Biochemist: An isoleucine with acidic neighbours stands out in this site. It belongs to a STAS domain-containing protein from Desulfobacterales, and our binder is a nanobody.

Target: MDTEIVKNEKDGFALLSIIGSFSIYEATRLRDEFIRCFDAHKGLILDLGEVSECDTAGVQLLCSARRTAQNEGKGFAIEKPSKSVINAVTSIGLDSGEVLEIQRLSREALFATPPEG

Starting nanobody: EVQLVESGGGVVQPGGSLRLSCAASGSTFNIRAMAWYRQAPGKQRELVALILSGGSTNSADSVKGRFTISRVNAKDTVYLQMNSLRPEDTALYYCYMLRRVGGELIKYWGQGTLVTVSS

Predicted starting complex, target first:
């Protein structure tokens, strides 16, 4: 399972484009990267458009990132969630407030105007 | 084996324009991303612009509004249109391609093309 993270900056936010696996196999690496981004920036934007697979650990990473941002007064956003991400966030089925917030963010990102290149 | 060949670099005055191109040779199925990176003397390599297989693009804040990455779907070629060039854009520009082969992501880098912005 391979994951590539392409890092950029956008208006003081870290912008991470995650390509490939967003799952248990990469969870420690992804979590460490999110922490570094929050430490150095005023928030984190995740472009998940090229995520090819996402599992429960991936959803937990999203919940954890949102919680970190909230606790530190920093921004958090999801852009272009792939079908794999959407399927994962909706298939959990059990209601936690944190998962419901990630579902809401993901749905809103699907209907957002595509960013200009 | 896939090889990336950049072209279009050169010397240009501030305010000028250049168009870089990167052509891929070999088997280029399942391209997930293409990008331009640059490395100025004494600095680390940095992302300039990224285009994902779905067509979405992102550019570094330092070039936003001035540089545009594009890809022609029928060709394995990516372009960087560089407008309003500044001396700080002087760097070696590298083409990057990310390909999925089976369950693996494979990274390809070009040799670089030099852009010098000088009056």
């Amino acid at each position: 399972m391979d994951t590539e993270i392409v890092k950029n900056e956008k208006d003081g936010f870290a912008l991470l484009s995650i390509i490939g696996s967003f799952s248990i196999y990469e969870a420690t690496r992804l979590r460490d990267e999110f922490i570094r981004c929050f430490d150095a920036h005023k928030g984190l934007i995740l472009d998940l458009g090229e995520v090819s697979e996402c599992d429960t650990a991936g959803v937990q990473l999203l919940c954890s990132a949102r919680r970190t941002a909230q606790n530190e007064g920093k921004g958090f956003a999801i852009e272009k969630p792939s079908k794999s991400v959407i399927n994962a966030v909706t298939s959990i089925g059990l209601d936690s407030g944190e998962v419901l917030e990630i579902q809401r963010l993901s749905r809103e990102a699907l209907f957002a105007t595509p960013p200009e290149g | 084996e896939v090889q990336l060949v950049e072209s279009g670099g050169g010397v240009v005055q501030p305010g000028g324009s250049l168009r870089l191109s990167c052509a891929a040779s070999g088997s280029t199925f399942n391209i997930r991303a293409m990008a331009w990176y640059r490395q100025a003397p004494g600095k680390q390599r940095e992302l300039v612009a990224l285009i994902l297989s779905g067509g979405s693009t992102n550019s570094a804040d330092s070039v936003k509004g001035r540089f545009t990455i594009s890809r022609v779907n029928a060709k394995d070629t990516v372009y960087l249109q560089m407008n309003s060039l500044r001396p700080e854009d002087t760097a070696l520009y590298y083409c990057y391609m990310l390909r999925r082969v089976g369950g693996e992501l494979i990274k390809y880098w070009g040799q670089g093309t030099l852009v010098t912005v000088s009056s």

Structural biologist: That is the target's I19, counting sequentially along each chain rather than by an antibody scheme. All the structures and binding effects here are computed from modelled interfaces, with nothing measured.

Biochemist: Start with L98->I in CDR3, where the leucine rests against target E4 and I19. Does this mutant outperform the starting design?

Structural biologist: Yes, it is predicted to, and it becomes the best design so far. Isoleucine touches the same residues, so the contacts don't explain the gain, though its branching may suit the space better.

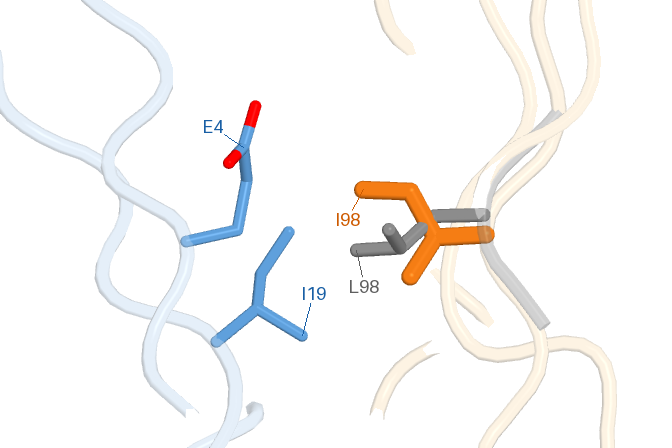
L98->I beside target E4 and I19, with the old side chain gray, the new one orange and target residues blue. Each close-up shows one of several predicted models, with close polar atoms joined by dashes; a bond that most other predictions lack is treated as absent in the text.

Biochemist: N58 in CDR2 hydrogen-bonds to target N8 and lies against L15. Is N58->Q likely to strengthen binding?

Structural biologist: Yes, the prediction improves, so we keep it. Glutamine holds those contacts and adds a hydrogen bond to target S17, probably because its extra methylene extends the amide's reach.

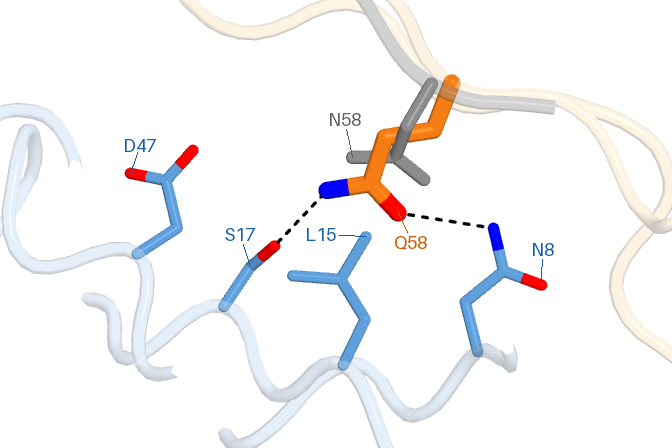
N58->Q with target N8, L15, S17 and D47.

Biochemist: Binder S56 touches target K80, Y96 hydrogen-bonds to E4, and R100 to S52. Do S56->G, Y96->R and R100->N together compromise recognition?

Structural biologist: Yes, predicted recognition suffers badly. No reliable docking emerges, so I can't describe new contacts or blame any one change.

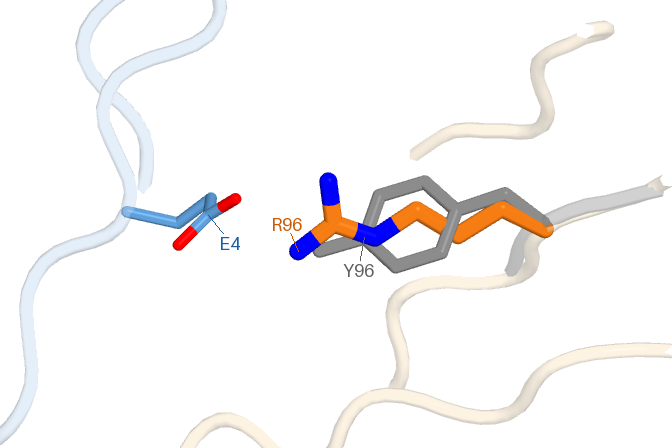
Y96->R near target E4, with the mutant laid onto the earlier design's pose.

Biochemist: In CDR3, G103 grazes target M1 and D2, and E104 grazes D2. L105 lies along D2, T3, E4 and I19, with a backbone hydrogen bond to D2. Do G103->R, E104->K and L105->H compromise binding?

Structural biologist: No, the model shows an improvement, and all three carry forward. R103 rests on target M1 and pairs backbones with D2, while K104 lies against D2. H105 touches M1, E4 and I19 and hydrogen-bonds to both the backbone and side chain of D2, although binder Y96 loses its bond to E4. A more positive loop plausibly suits this acidic stretch, but this mutant can't apportion the credit.

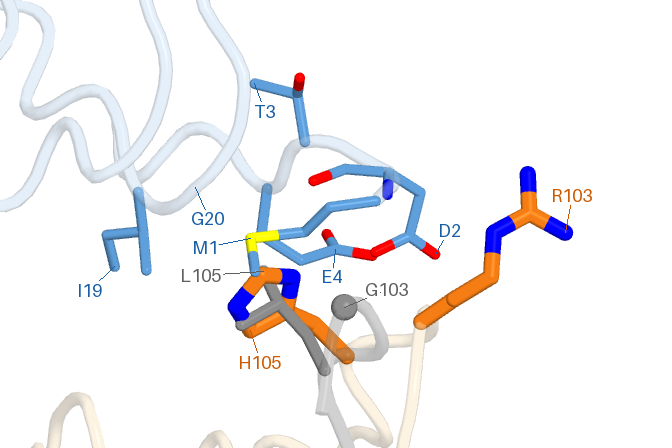
L105->H and G103->R with target M1, D2, T3, E4 and I19.

Biochemist: S59 in CDR2 hydrogen-bonds through its backbone to target N8. I'm worried S59->H might wreck binding. Should I be?

Structural biologist: No, predicted binding hardly moves, and we stay with serine. Histidine makes the same bond, which needs no particular side chain.

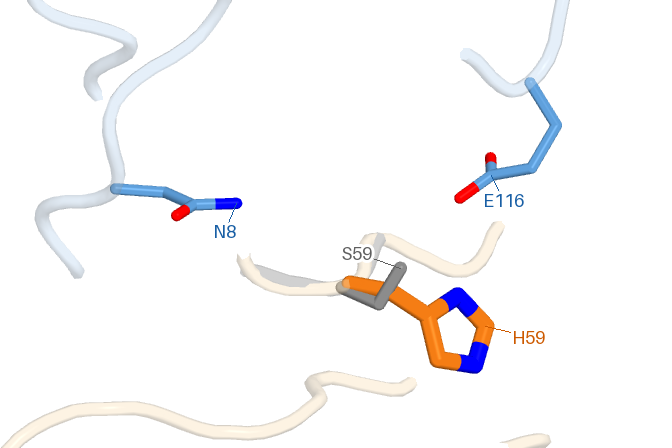
S59->H with target N8 and E116.

Biochemist: Binder I98 now rests on target E4. I claim I98->Y makes a better binder. Agree?

Structural biologist: I disagree; it is predicted to bind far worse, with no convincing placement on the target. A position that takes leucine or isoleucine probably lacks room for an aromatic ring.

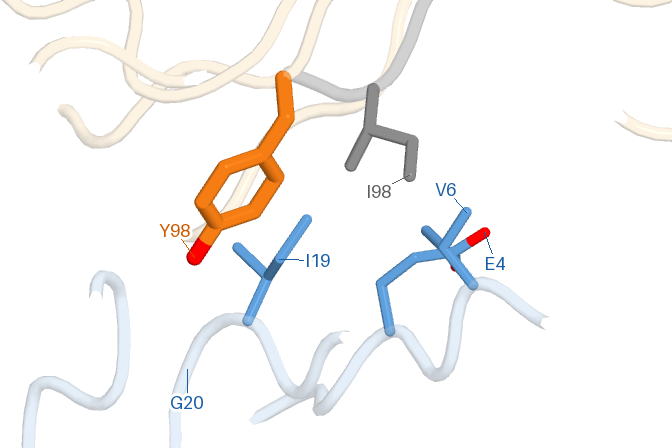
I98->Y with target E4, V6, I19 and G20.

Biochemist: Back to binder S59 and its backbone bond to target N8. Does S59->R outperform the best design so far?

Structural biologist: No, they perform alike in the model. The bond persists, and arginine finds no new partner.

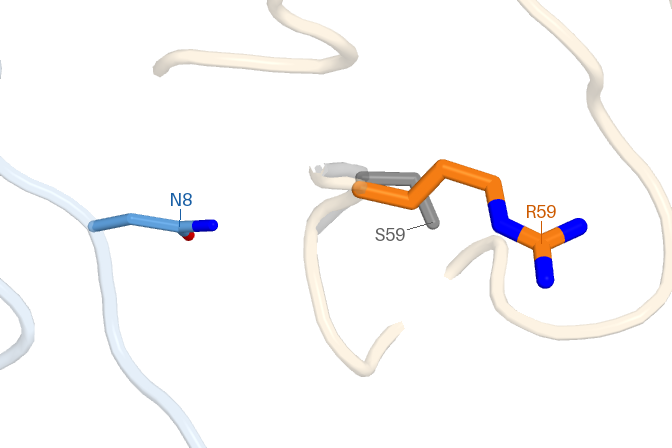
S59->R beside target N8.

Biochemist: S53 in CDR2 hydrogen-bonds to target E50. Is S53->D likely to strengthen binding?

Structural biologist: No, it is predicted to be neutral. The bond gives way to neighbouring negative charges, and the contacts don't explain why that costs so little.

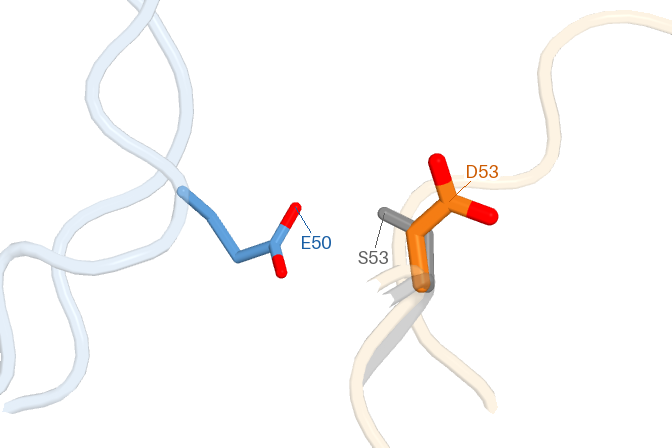
S53->D beside target E50.

Biochemist: Does replacing that same E50 partner with a longer, uncharged residue, S53->Q, compromise recognition?

Structural biologist: No, modelled recognition is unaffected, though glutamine only brushes target E50. The serine's bond appears dispensable, but neither replacement earns a place.

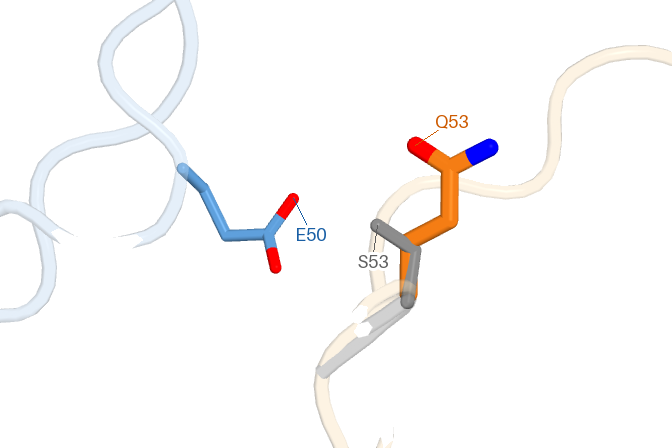
S53->Q beside target E50.

Biochemist: Binder L52 leans on target E50, R103 holds M1 and D2, and K107 forms a salt bridge with E4. Do L52->F, R103->G and K107->R compromise binding?

Structural biologist: Yes, severely, by prediction. F52 adds contact with target S17 and I19, and R107 keeps the bridge. But G103 lets go of M1 and hardly reaches D2, while binder S53 and G54 lose hydrogen bonds to E50. Either loop could be responsible.

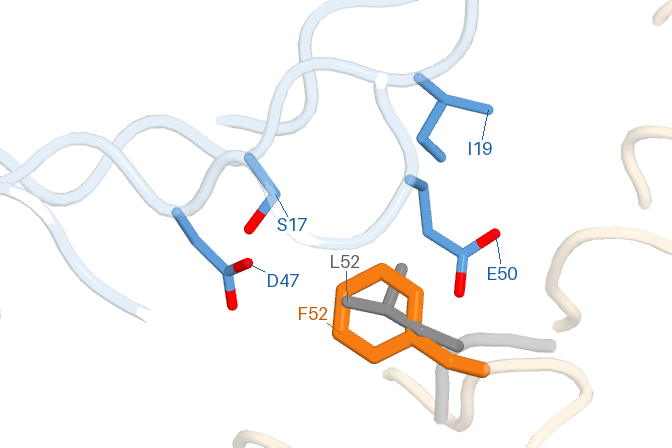
L52->F with target S17, I19, D47 and E50.

Biochemist: In CDR2, L52 touches target E50, Q58 meets N8, L15 and S17, and S59 bonds to N8. Should I worry about combining L52->Y, Q58->T and S59->N?

Structural biologist: Yes, predicted binding is much worse, and the model can't settle on a complex. Tyrosine may crowd the interface, or threonine may fall short of target S17. I suspect position 59 least, given its tolerance.

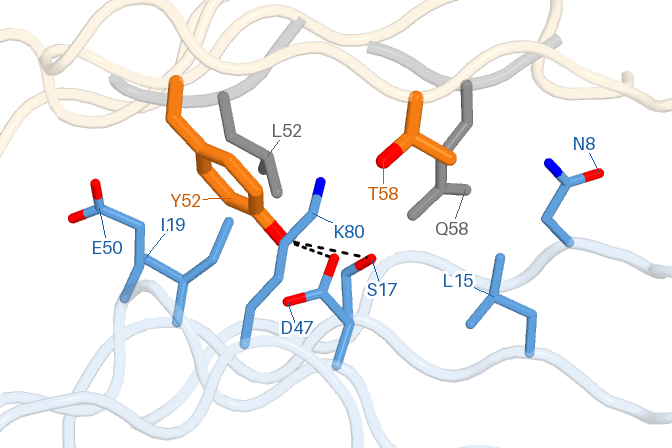
L52->Y and Q58->T with target N8, L15, S17, I19 and E50.

Biochemist: Take R103->G alone, replacing the arginine that rests on target M1 and pairs backbones with D2. I say it binds better. Do you agree?

Structural biologist: No, it is expected to bind worse. Glycine's backbone bonds to target M1 instead of D2, and binder R100 and H105 also lose their packing against M1. So the arginine contributes, perhaps by organizing the loop. The drop is smaller than with L52->F and K107->R included, suggesting that at least one of those also hurts.

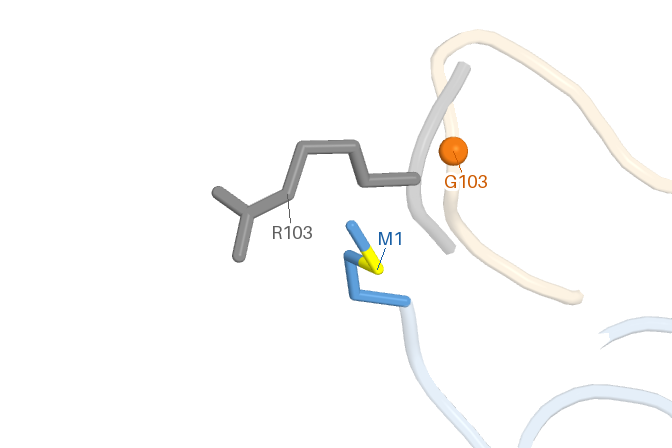
R103->G beside target M1.

Biochemist: Binder S59 bonds to target N8, R103 holds M1 and D2, and H105 bonds to D2 while touching M1, E4 and I19. Does a mutant with S59->R, R103->W and H105->Y outperform the best design so far?

Structural biologist: No, it falls far short in the prediction and has no trustworthy binding geometry. S59->R is neutral alone, which points to one or both of the bulky aromatics in CDR3.

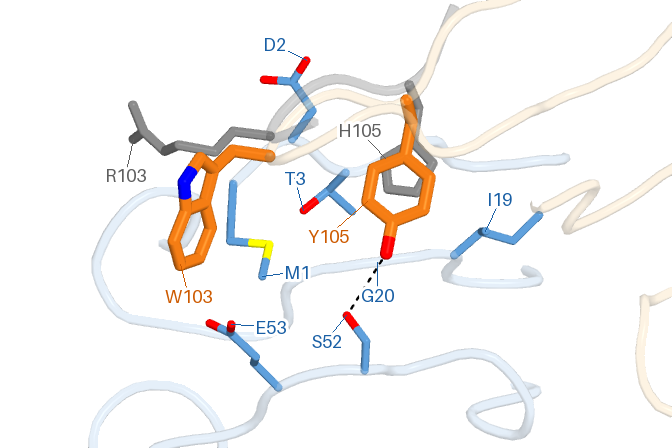
H105->Y and R103->W with target M1, D2, T3 and I19.

Biochemist: R100 in CDR3 now lies against target M1. Is R100->Y likely to strengthen binding?

Structural biologist: No, the computed effect is neutral, so arginine stays. Tyrosine also rests on M1, and binder R32 gains a hydrogen bond to target S52. A positive charge seems unnecessary here.

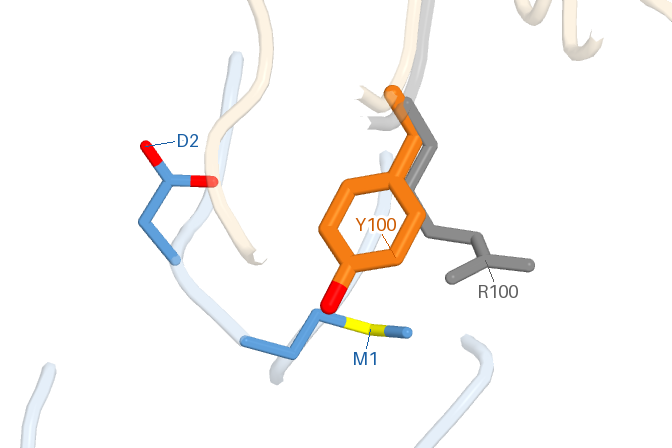
R100->Y with target M1 and D2.

Biochemist: K107 in CDR3 lies along target E4 and forms a salt bridge with it. Does K107->S compromise recognition?

Structural biologist: Yes, the predicted loss is large. Serine scarcely reaches E4, and binder R103 loses its backbone bond to target D2. New hydrogen bonds from CDR2 to target E50 and K80 don't compensate. Lysine probably anchors the loop through both length and charge.

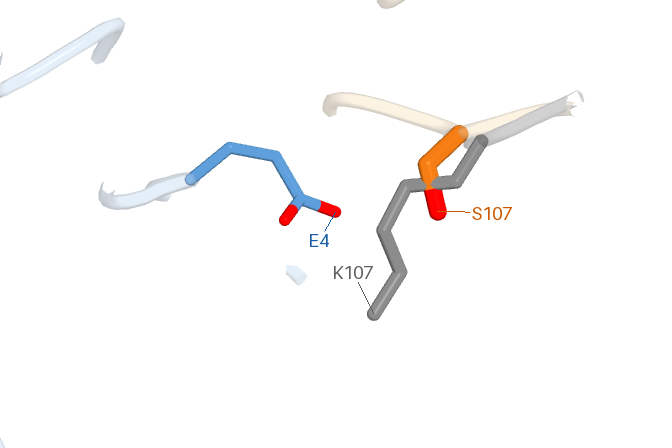
K107->S beside target E4.

Biochemist: Binder K104 sits against target D2. Does K104->R compromise binding?

Structural biologist: No, the mutant is predicted to match the best design so far, which stays as it is. Arginine makes the same contact, so either long, positive side chain seems to serve.

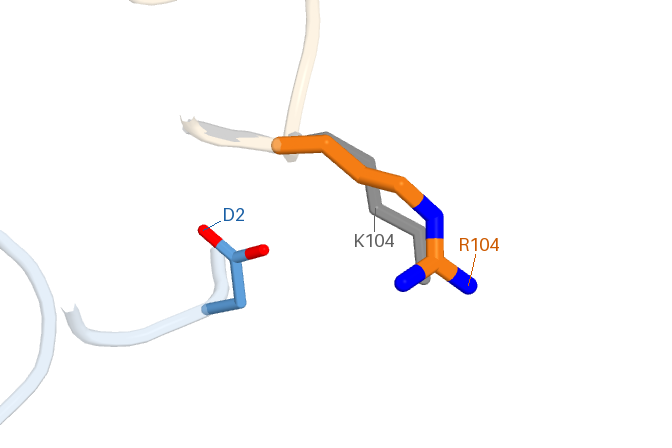
K104->R beside target D2.

Biochemist: A33 in CDR1 only just reaches target I19. Should I fear that A33->W wrecks binding?

Structural biologist: Yes, binding is predicted to worsen sharply, and no credible complex forms. Light contact needn't mean spare room, and tryptophan probably pushes the surfaces apart.

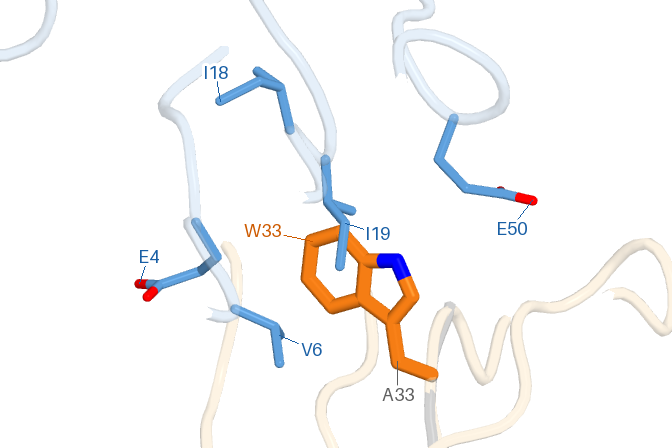
A33->W near target E4, V6, I19 and E50, with the mutant laid onto the earlier design's pose.

Biochemist: Binder L52 touches target E50, G54 bonds to E50 through its backbone, and S56 touches K80. My claim is that L52->H, G54->R and S56->D make a better binder. Agree?

Structural biologist: I disagree; the prediction is far worse. H52 gains a hydrogen bond to target D47, and D56 a salt bridge with K80. However, R54 loses the backbone bond to E50, and binder R32 loses its bond to E50's backbone. The disturbance there may outweigh the new pairings, though no single change can be blamed.

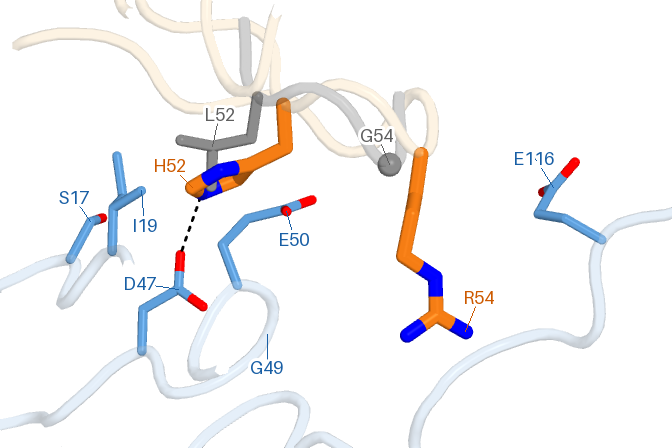
L52->H and G54->R with target S17, I19, D47, G49 and E50.

Biochemist: Binder G54 and S59 make backbone bonds to target E50 and N8 respectively, and K107 bridges to E4. Do G54->A, S59->G and K107->P together outperform the best design so far?

Structural biologist: No, that mutant is predicted to underperform. Both backbone bonds survive, and proline touches target E4 but cannot form the salt bridge. Binder R103 again loses its bond to target D2. The resemblance to K107->S makes the missing lysine my main suspect.

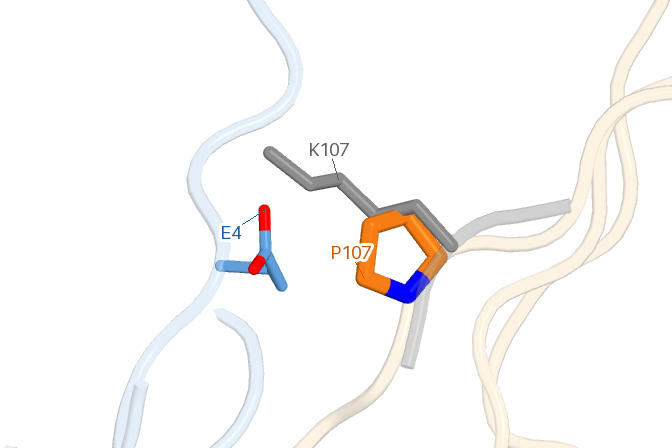
K107->P beside target E4.

Biochemist: Which design is best overall?

Structural biologist: The one carrying L98->I, N58->Q, G103->R, E104->K and L105->H. It has a confidently modelled interface and is predicted to bind far better than the start.

Final nanobody: EVQLVESGGGVVQPGGSLRLSCAASGSTFNIRAMAWYRQAPGKQRELVALILSGGSTQSADSVKGRFTISRVNAKDTVYLQMNSLRPEDTALYYCYMIRRVGRKHIKYWGQGTLVTVSS

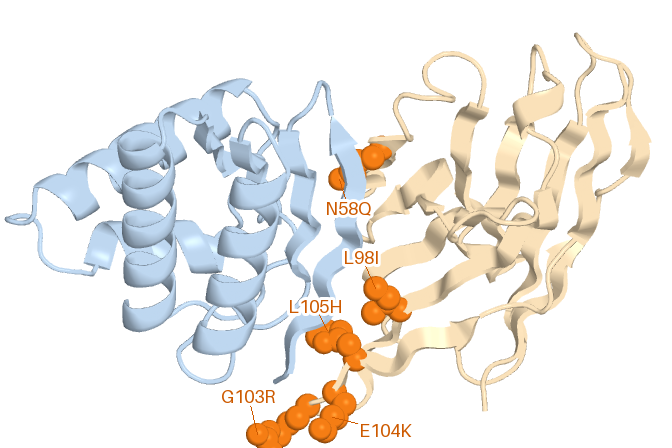
The whole final complex, with the target pale blue, the binder pale orange and side chains that differ from the start as orange spheres.

Biochemist: So what does this target want from a binder?

Structural biologist: The predictions favor a positive, hydrogen-bonding CDR3 along the target's acidic N-terminus. That means K107 bridging to E4, R103 holding M1 and D2, and a compact isoleucine at 98. The favored loop also has H105 and lysine or arginine at 104 against target D2, though their individual shares are unknown.

In CDR2, they favor Q58 spanning target N8 and S17. Binder L47 and L50 cover target V6, while R32, L52 and G54 gather around E50. Binder positions 53, 59 and 100 tolerate the single changes tried, without gain.

They argue against large aromatics at binder positions 33 and 98, glycine at 103, and giving up the lysine at 107. Be wary too of rings at 52 and larger aromatics at 103 and 105, although those appear only alongside other changes.